# Round-by-round notes on a minibinder for a bacterial response regulator

A phenylalanine stands out among the leucines on one helix of this target, a response regulator from Alphaproteobacteria. It offers a broad greasy surface, with charged residues close by. Every structure and every outcome below was computed; nothing was measured.

Target sequence: MQKKILIVEDNALNLRLFNDLLAAEGYDTVTSNGEGDIAGLARTTRPDLIVMDMRLAQNDGLETTRRIKRDETTRAIPVIAITGCAMAGDEERIMATGCADYLTKPVTLQGFLSSVRRHMH

Starting binder, 89 residues: RRRRRRRERERERERELREALDFFLLATSWLYEALERERAGDDDDDDDDDDPPPPSPASLRVIKRIAREALEEFLAALKRFRRERERER

This is the structural model for those sequences.
């Protein structure tokens, strides 16, 4: 049975890259540009892992992650955070939401794939 | 009203250009990284036991395609940006 990844990214071109790469690696993928009810999308699609860009134009990625982790149907889904900020305290704030991992921009290919593989079960 | 709409179009073209450039830089860095890892196996170079496996052949094909498309997207965005600036004159 093919594992499913929900990818949340508001740069449509980067979203395409992440989607096409993970599909080539054998995963089923669901994409979101970060608009609307992302936690609801996670509930209905039931992914095995979520890749969440924390800087979304319309929504707060940290708050979205908190909502996912509070919901009994989605809290077990590992979330990998992608962030542009690596200042002291940011890692603690991100991980306090319940994320399984975080990746700082610029995201490397091996860092991205390794994190996905490590947290996919 | 017309001036305001023009400024909105200019900002949109600038955003498009920035996004296309970011995508181009990301895609080319991933292509370079993938090709470097493919090459590293040729000359019995020392390898770190913690190194992740290289991307699959399918993934390399995707990255090559995406990098070419990223260049095209960047050039198209640059052309639209330059056309918008010409209208300012």
């Amino acid at each position: 049975m093919q594992k499913k990844i929900l990818i949340v990214e508001d740069n449509a071109l980067n979203l395409r890259l992440f989607n096409d790469l993970l599909a080539a690696e054998g995963y089923d993928t669901v994409t979101s540009n970060g608009e609307g009810d992302i936690a609801g999308l996670a509930r209905t699609t039931r992914p095995d892992l979520i890749v969440m860009d924390m800087r979304l134009a319309q929504n707060d990625g940290l708050e979205t992650t908190r909502r996912i982790k509070r919901d009994e149907t989605t809290r077990a889904i590992p979330v990998i955070a992608i962030t542009g900020c690596a200042m002291a305290g940011d890692e603690e704030r991100i991980m306090a939401t319940g994320c399984a991992d975080y990746l700082t921009k610029p995201v490397t290919l091996q860092g991205f794939l390794s994190s996905v593989r490590r947290h996919m079960h | 009203r017309r001036r305001r709409r023009r400024r909105e179009r200019e900002r949109e073209r600038e955003r498009e250009l920035r996004e296309a450039l970011d995508f181009f830089l990301l895609a080319t860095s991933w292509l370079y990284e993938a090709l470097e890892r493919e090459r590293a196996g040729d000359d019995d170079d020392d390898d770190d036991d913690d190194d992740p496996p290289p991307p699959s052949p399918a993934s390399l094909r995707v990255i090559k395609r995406i990098a070419r498309e990223a260049l095209e997207e960047f050039l198209a965005a640059l052309k639209r940006f330059r056309r918008e600036r010409e209208r300012e004159r």

That phenylalanine is the target's F18. Around it lie the target's L13, L17 and L21, with R16, D20 and E25 on the same side and a second patch running from V107 to R117. The binder meets this surface with two helices joined by a long loop. In the starting model, W30 on the binder's first helix reached into the greasy centre, and E33, one turn further on, held the backbone of L109 and Q110. The second helix placed I63 and I66 over the leucines. Each round was compared with the reference, the best design up to that point.

## Round 1: I63->M

This round swapped one greasy side chain for another on the binder's second helix. The substitution was predicted to be harmless, and the reference stayed as it was. I63 had rested against the target's L21 and L109; M63 lay against L17 and L21 instead. Both side chains are hydrophobic, which probably explains why the exchange cost so little.

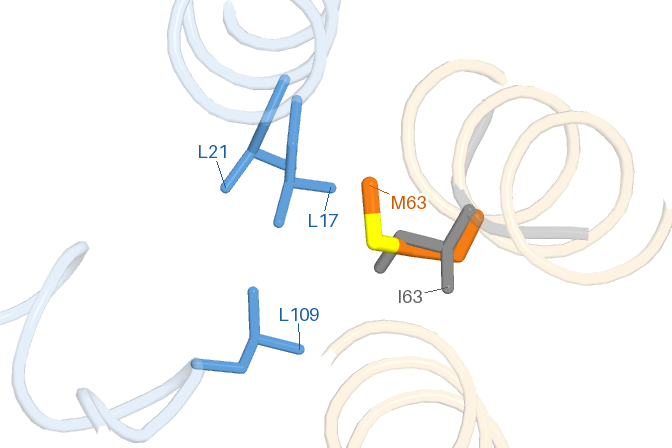
Close-up of I63->M, with the old side chain gray, the new one orange and the target's L17, L21 and L109 blue. Dashes in these pictures mark polar contacts in a single prediction; a bond that most other predictions lack is treated as absent in the text.

## Round 2: W30->Y + S59->P

Here the central tryptophan of helix 1 became tyrosine, and a serine on helix 2 became proline. Together the two were predicted to be harmful, so the reference was kept. W30 had touched seven target residues, from L17 to F112, and its side chain had hydrogen bonded to the backbone of V107. Y30 kept that bond but no longer reached F18 or F112. S59 had hydrogen bonded to E25, whereas P59 only grazed A24 and E25. The binder's R37 and P52 also came away from Q110. The smaller ring at position 30 may have left greasy surface uncovered, but the pair cannot show which substitution did the damage.

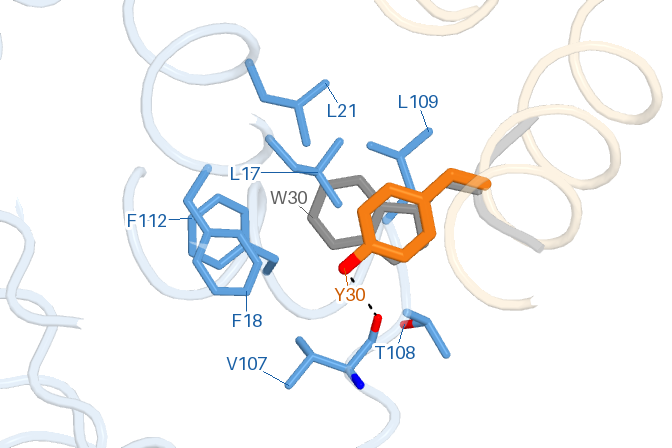
Close-up of W30->Y, showing the target's L17, F18, L21, V107, T108, L109 and F112.

## Round 3: S59->L

Position 59 was changed again, this time alone and to leucine. The prediction called it harmless, with no change of reference. The serine's hydrogen bond to E25 was gone, and L59 sat against L21 instead. The backbone of the binder's E19 also gained a hydrogen bond to N11. A greasy contact with a leucine may have made up for the lost polar one.

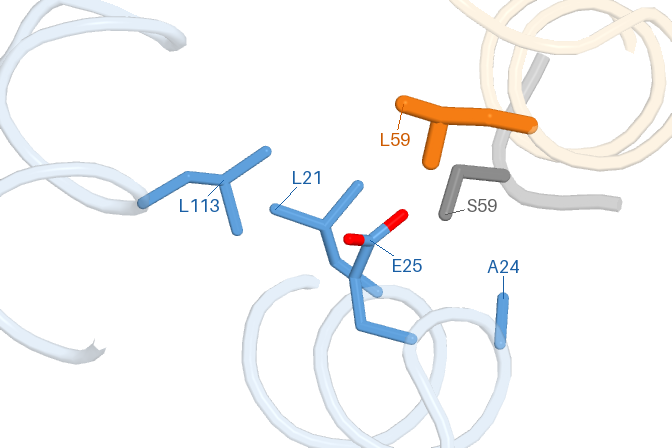
Close-up of S59->L, showing the target's L21, A24, E25 and L113.

## Round 4: E33->R + S59->V

This pair reversed a charge on helix 1 and put valine at position 59. It was predicted to be harmful, and the reference held. E33 had hydrogen bonded to the backbone of both L109 and Q110 and lain against them; R33 found no lasting partner on the target. V59 traded the serine's hydrogen bond for contact with L21 and E25. Elsewhere the binder's L26 lost L17, R37 lost Q110 and V62 lost A24. The vanished hydrogen bonds of E33 are a likely part of the cost, though V59 was never tried without R33.

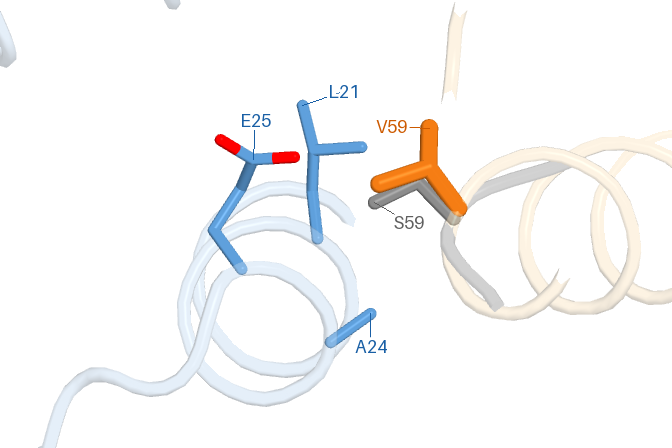
Close-up of S59->V, showing the target's L21, A24 and E25.

## Round 5: F23->Y + D50->P

Near the start of helix 1 a phenylalanine became tyrosine, while in the loop an aspartate became proline. The combination was predicted to be helpful, and the design carrying Y23 and P50 became the new reference. Y23 rested on L13 and L17 just as F23 had, and position 50 touched nothing on the target before or after. The backbone of E19 gained a hydrogen bond to N11, but the salt bridge between the binder's E69 and the target's R16 disappeared. These contacts do not account for the improvement, and the two substitutions were not separated.

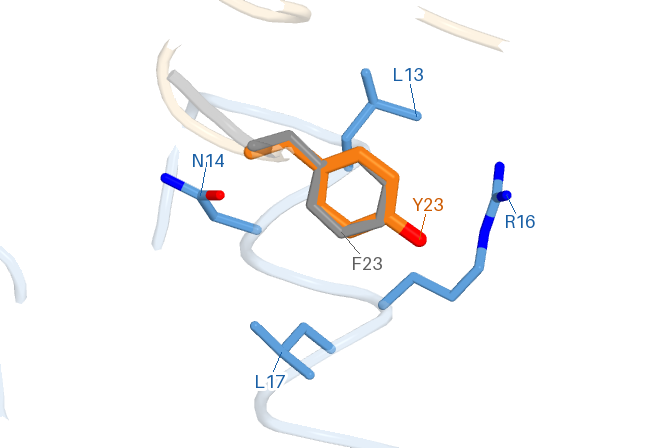
Close-up of F23->Y, showing the target's L13, N14, R16 and L17.

## Round 6: A20->S

One small residue on helix 1 replaced another, adding a hydroxyl group. It was predicted to be neutral, and the reference did not move. Both A20 and S20 merely brushed L13. The salt bridge from E69 to R16 returned in this model, yet the design ranked no higher. So slight a contact probably left little to gain or lose.

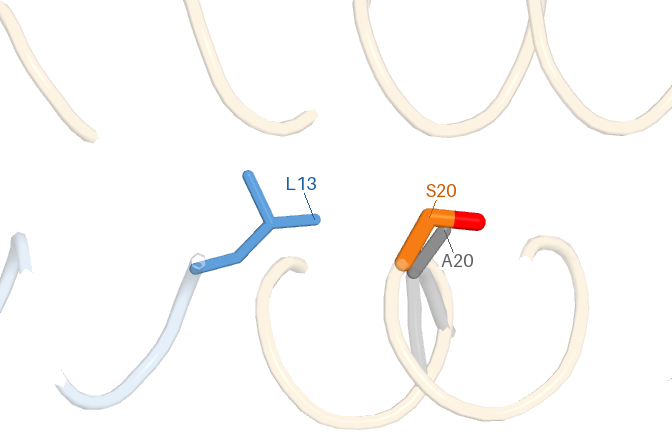
Close-up of A20->S, showing the target's L13.

## Round 7: D22->V + S59->N

An aspartate on helix 1 became valine, and position 59 was changed once more, to asparagine. The prediction was very harmful, and the reference was retained. D22 had only skimmed N11 and N14, and V22 lost even that. N59 kept the hydrogen bond to E25 and added some packing against it. Further along helix 1, E19 let go of N11 and L26 lost F18. The local contacts do not explain so large a drop, and neither substitution can be singled out.

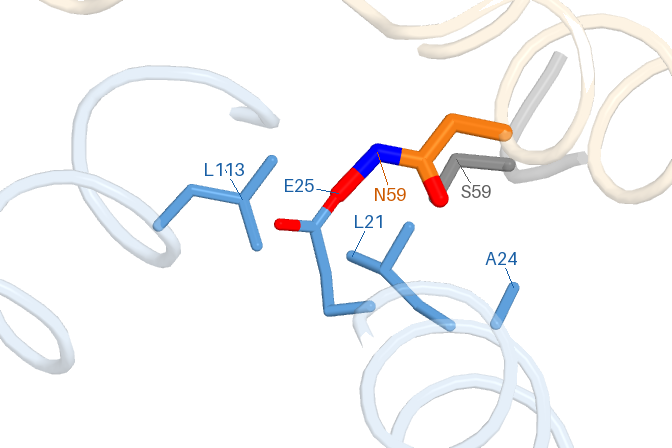
Close-up of S59->N, showing the target's L21, A24, E25 and L113.

## Round 8: L26->N + W30->F

Two neighbours on the greasy face of helix 1 changed together, leucine to asparagine and tryptophan to phenylalanine. They were predicted to be very harmful as a pair, and the reference stood. L26 had covered L17 and F18; N26 exchanged both for a hydrogen bond to N14. F30 kept L17, L21, T108 and L109 and touched V107, but it lost F18, F112 and the hydrogen bond to the backbone of V107. Phenylalanine's side chain cannot form that bond, which may be part of the cost. How much belongs to N26 remains open.

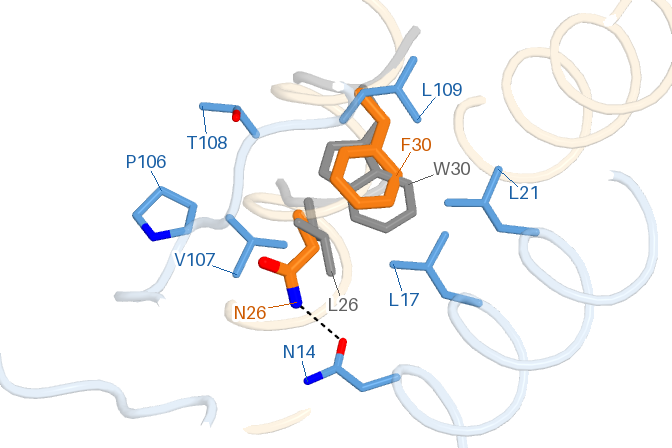
Close-up of W30->F and L26->N, showing the target's N14, L17, L21, P106, V107, T108 and L109.

## Round 9: L26->T

Position 26 was then tested alone, with threonine. This was predicted to be harmless, and the reference was unchanged. T26 still lay against L17 but no longer met F18. D22 gained a hydrogen bond to N14, while E33 lost its contact with T108. Threonine keeps a methyl group, which may be enough to hold on to L17.

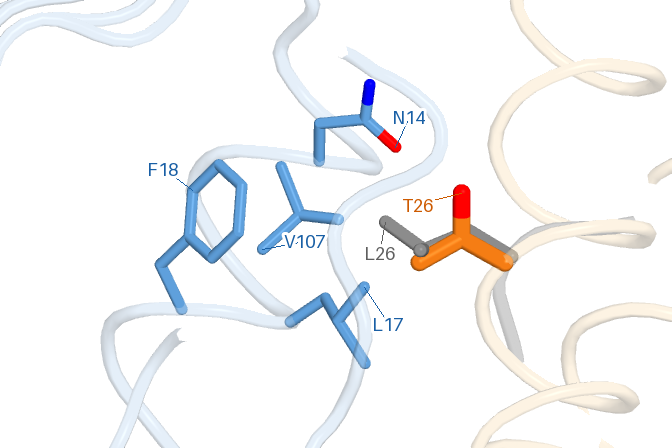
Close-up of L26->T, showing the target's N14, L17, F18 and V107.

## Round 10: I66->H

On helix 2, a greasy isoleucine gave way to histidine. The substitution was predicted to be helpful, and H66 joined Y23 and P50 in the new reference. I66 had touched only L17. H66 kept that contact, added R16 and D20, and hydrogen bonded to D20. The binder's S56 lost its hydrogen bonds to E25, apparently a price worth paying. Histidine can form a hydrogen bond where isoleucine cannot, which likely suits the charged edge of the site.

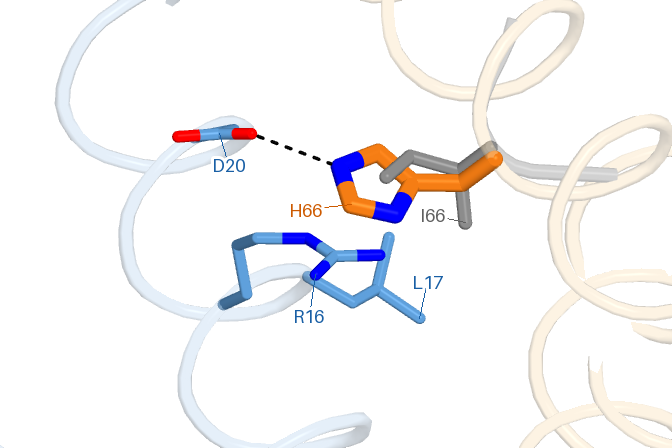
Close-up of I66->H, showing the target's R16, L17 and D20.

## Round 11: D51->E + P53->V

Two loop positions changed, one keeping its negative charge and the other swapping proline for valine. The pair was predicted to be harmless, so the reference carried on. Neither D51 nor E51 held any part of the target. P53 had grazed R117, and V53 touched Q110 and R117 just as lightly. With so little contact at stake, a flat result is unsurprising.

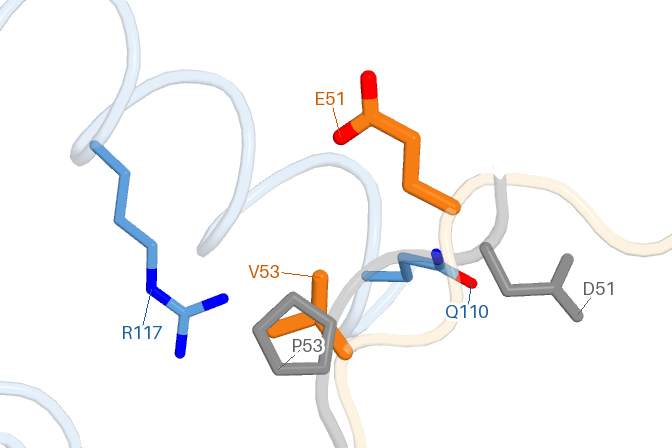
Close-up of P53->V and D51->E, showing the target's Q110 and R117.

## Round 12: E19->G + P53->V

The same loop valine came back, now with glycine replacing glutamate on helix 1. Again the prediction was neutral, with the reference kept. G19 lost the glutamate's packing against N11 but kept the hydrogen bond to it, which the backbone makes and which therefore needs no side chain. V53 settled more firmly on R117, without a visible benefit.

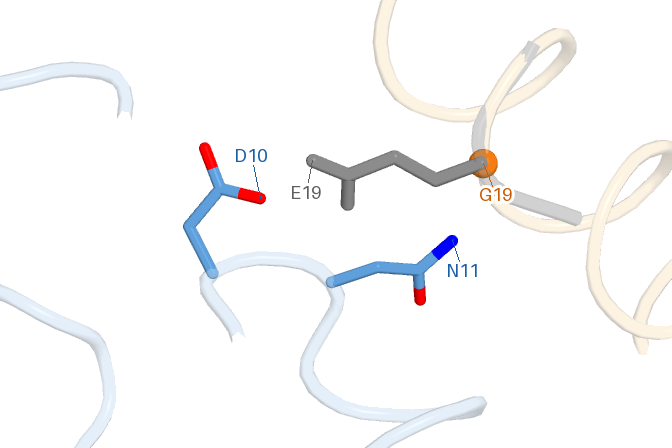
Close-up of E19->G, showing the target's D10 and N11.

## Round 13: D51->E

The loop's acid swap was repeated by itself. It was predicted to be harmless, and the reference remained. Neither side chain made lasting contact with the target. The charge was also the same, so little was likely to change.

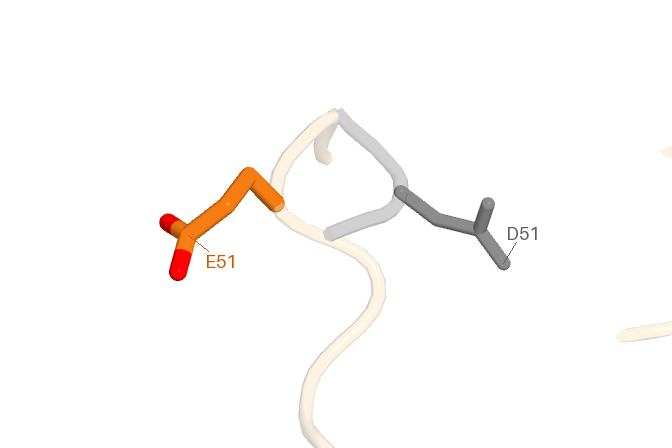
Close-up of D51->E, with no target residue close enough to be drawn.

## Round 14: P52->V + S56->G

Two more loop residues were replaced, a proline by valine and a serine by glycine. Their joint effect was predicted to be neutral, and the reference was not replaced. V52 kept the proline's contact with Q110 and added S114. S56 had only skimmed A24 and E25, and G56 barely met E25. The modest contacts on both sides fit the modest result.

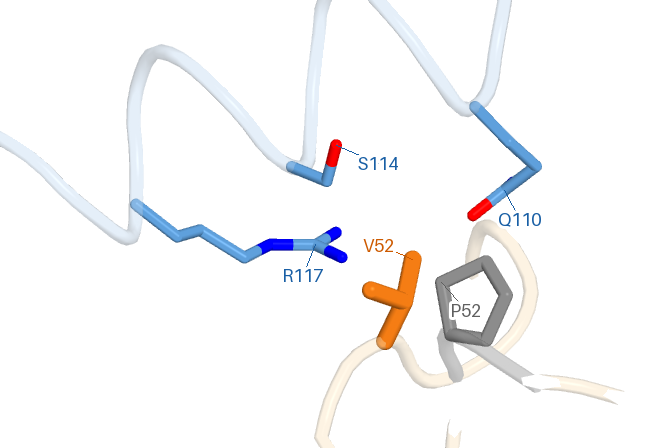
Close-up of P52->V, showing the target's Q110, S114 and R117.

## Round 15: L26->T

Threonine returned to position 26, this time with H66 in place. Once more it was predicted to be harmless, and the reference kept its leucine. As before, contact with L17 survived, F18 was lost and D22 gained a hydrogen bond to N14. That new polar contact may have offset the lost greasy one.

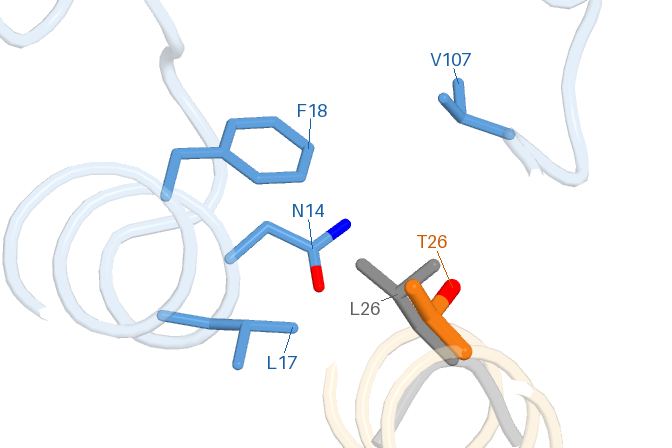
Close-up of L26->T, showing the target's N14, L17, F18 and V107.

## Round 16: D22->M

The aspartate on helix 1 became methionine, without a partner. This was predicted to be harmless, and the reference stayed put. Both D22 and M22 only brushed N11 and N14. Losing the negative charge therefore seemed tolerable here, which leaves the steep fall of V22 with N59 unexplained.

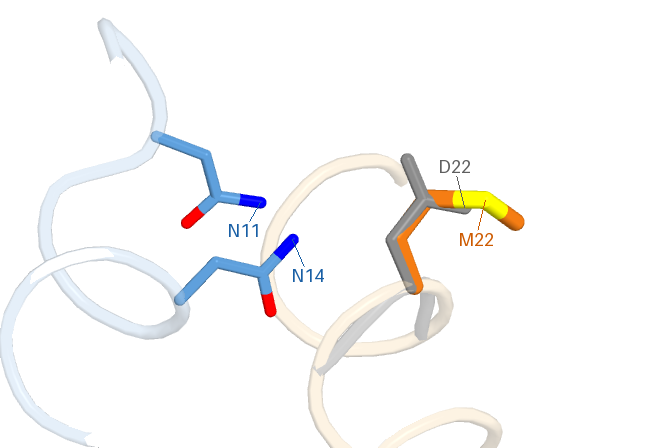
Close-up of D22->M, showing the target's N11 and N14.

## The design that came through

The best design carried F23->Y, D50->P and I66->H, and was predicted to be far better than the starting binder.

Final binder: RRRRRRRERERERERELREALDYFLLATSWLYEALERERAGDDDDDDDDPDPPPPSPASLRVIKRHAREALEEFLAALKRFRRERERER

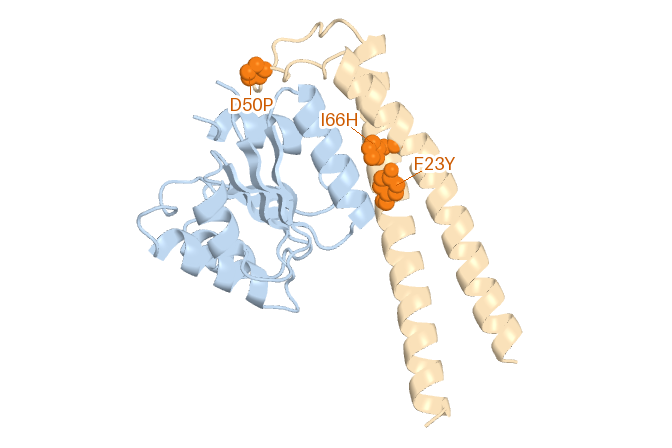
The whole final complex, with the target pale blue, the binder pale orange and the side chains that differ from the start as orange spheres.

## What this target wants from a binder

The predictions favor a large aromatic side chain at binder position 30, over the target's L17, F18, L21, L109 and F112. Tryptophan was the best found there; tyrosine and phenylalanine both ranked lower, though each came with a second substitution. An acid at position 33 is favored for its hydrogen bonds to the backbone of L109 and Q110, and arginine looks like one to avoid, with the same caution about its partner.

The clearest single lesson is at position 66, where histidine served better than isoleucine beside R16, L17 and D20. Tyrosine at position 23 suits L13 and L17, but its benefit was never separated from that of P50.

Position 63 accepted either greasy side chain tried. Position 26 tolerated threonine, while asparagine appeared only in a pair that fared very badly. Position 59 accepted leucine alone; proline, valine and asparagine all came in losing pairs, so their own effects are unknown. Position 22 tolerated methionine, but valine there is suspect. The loop changes at 51, 52, 53 and 56 made no clear difference, so the predictions favor spending effort on the two helices, where the greasy centre and its charged rim are met.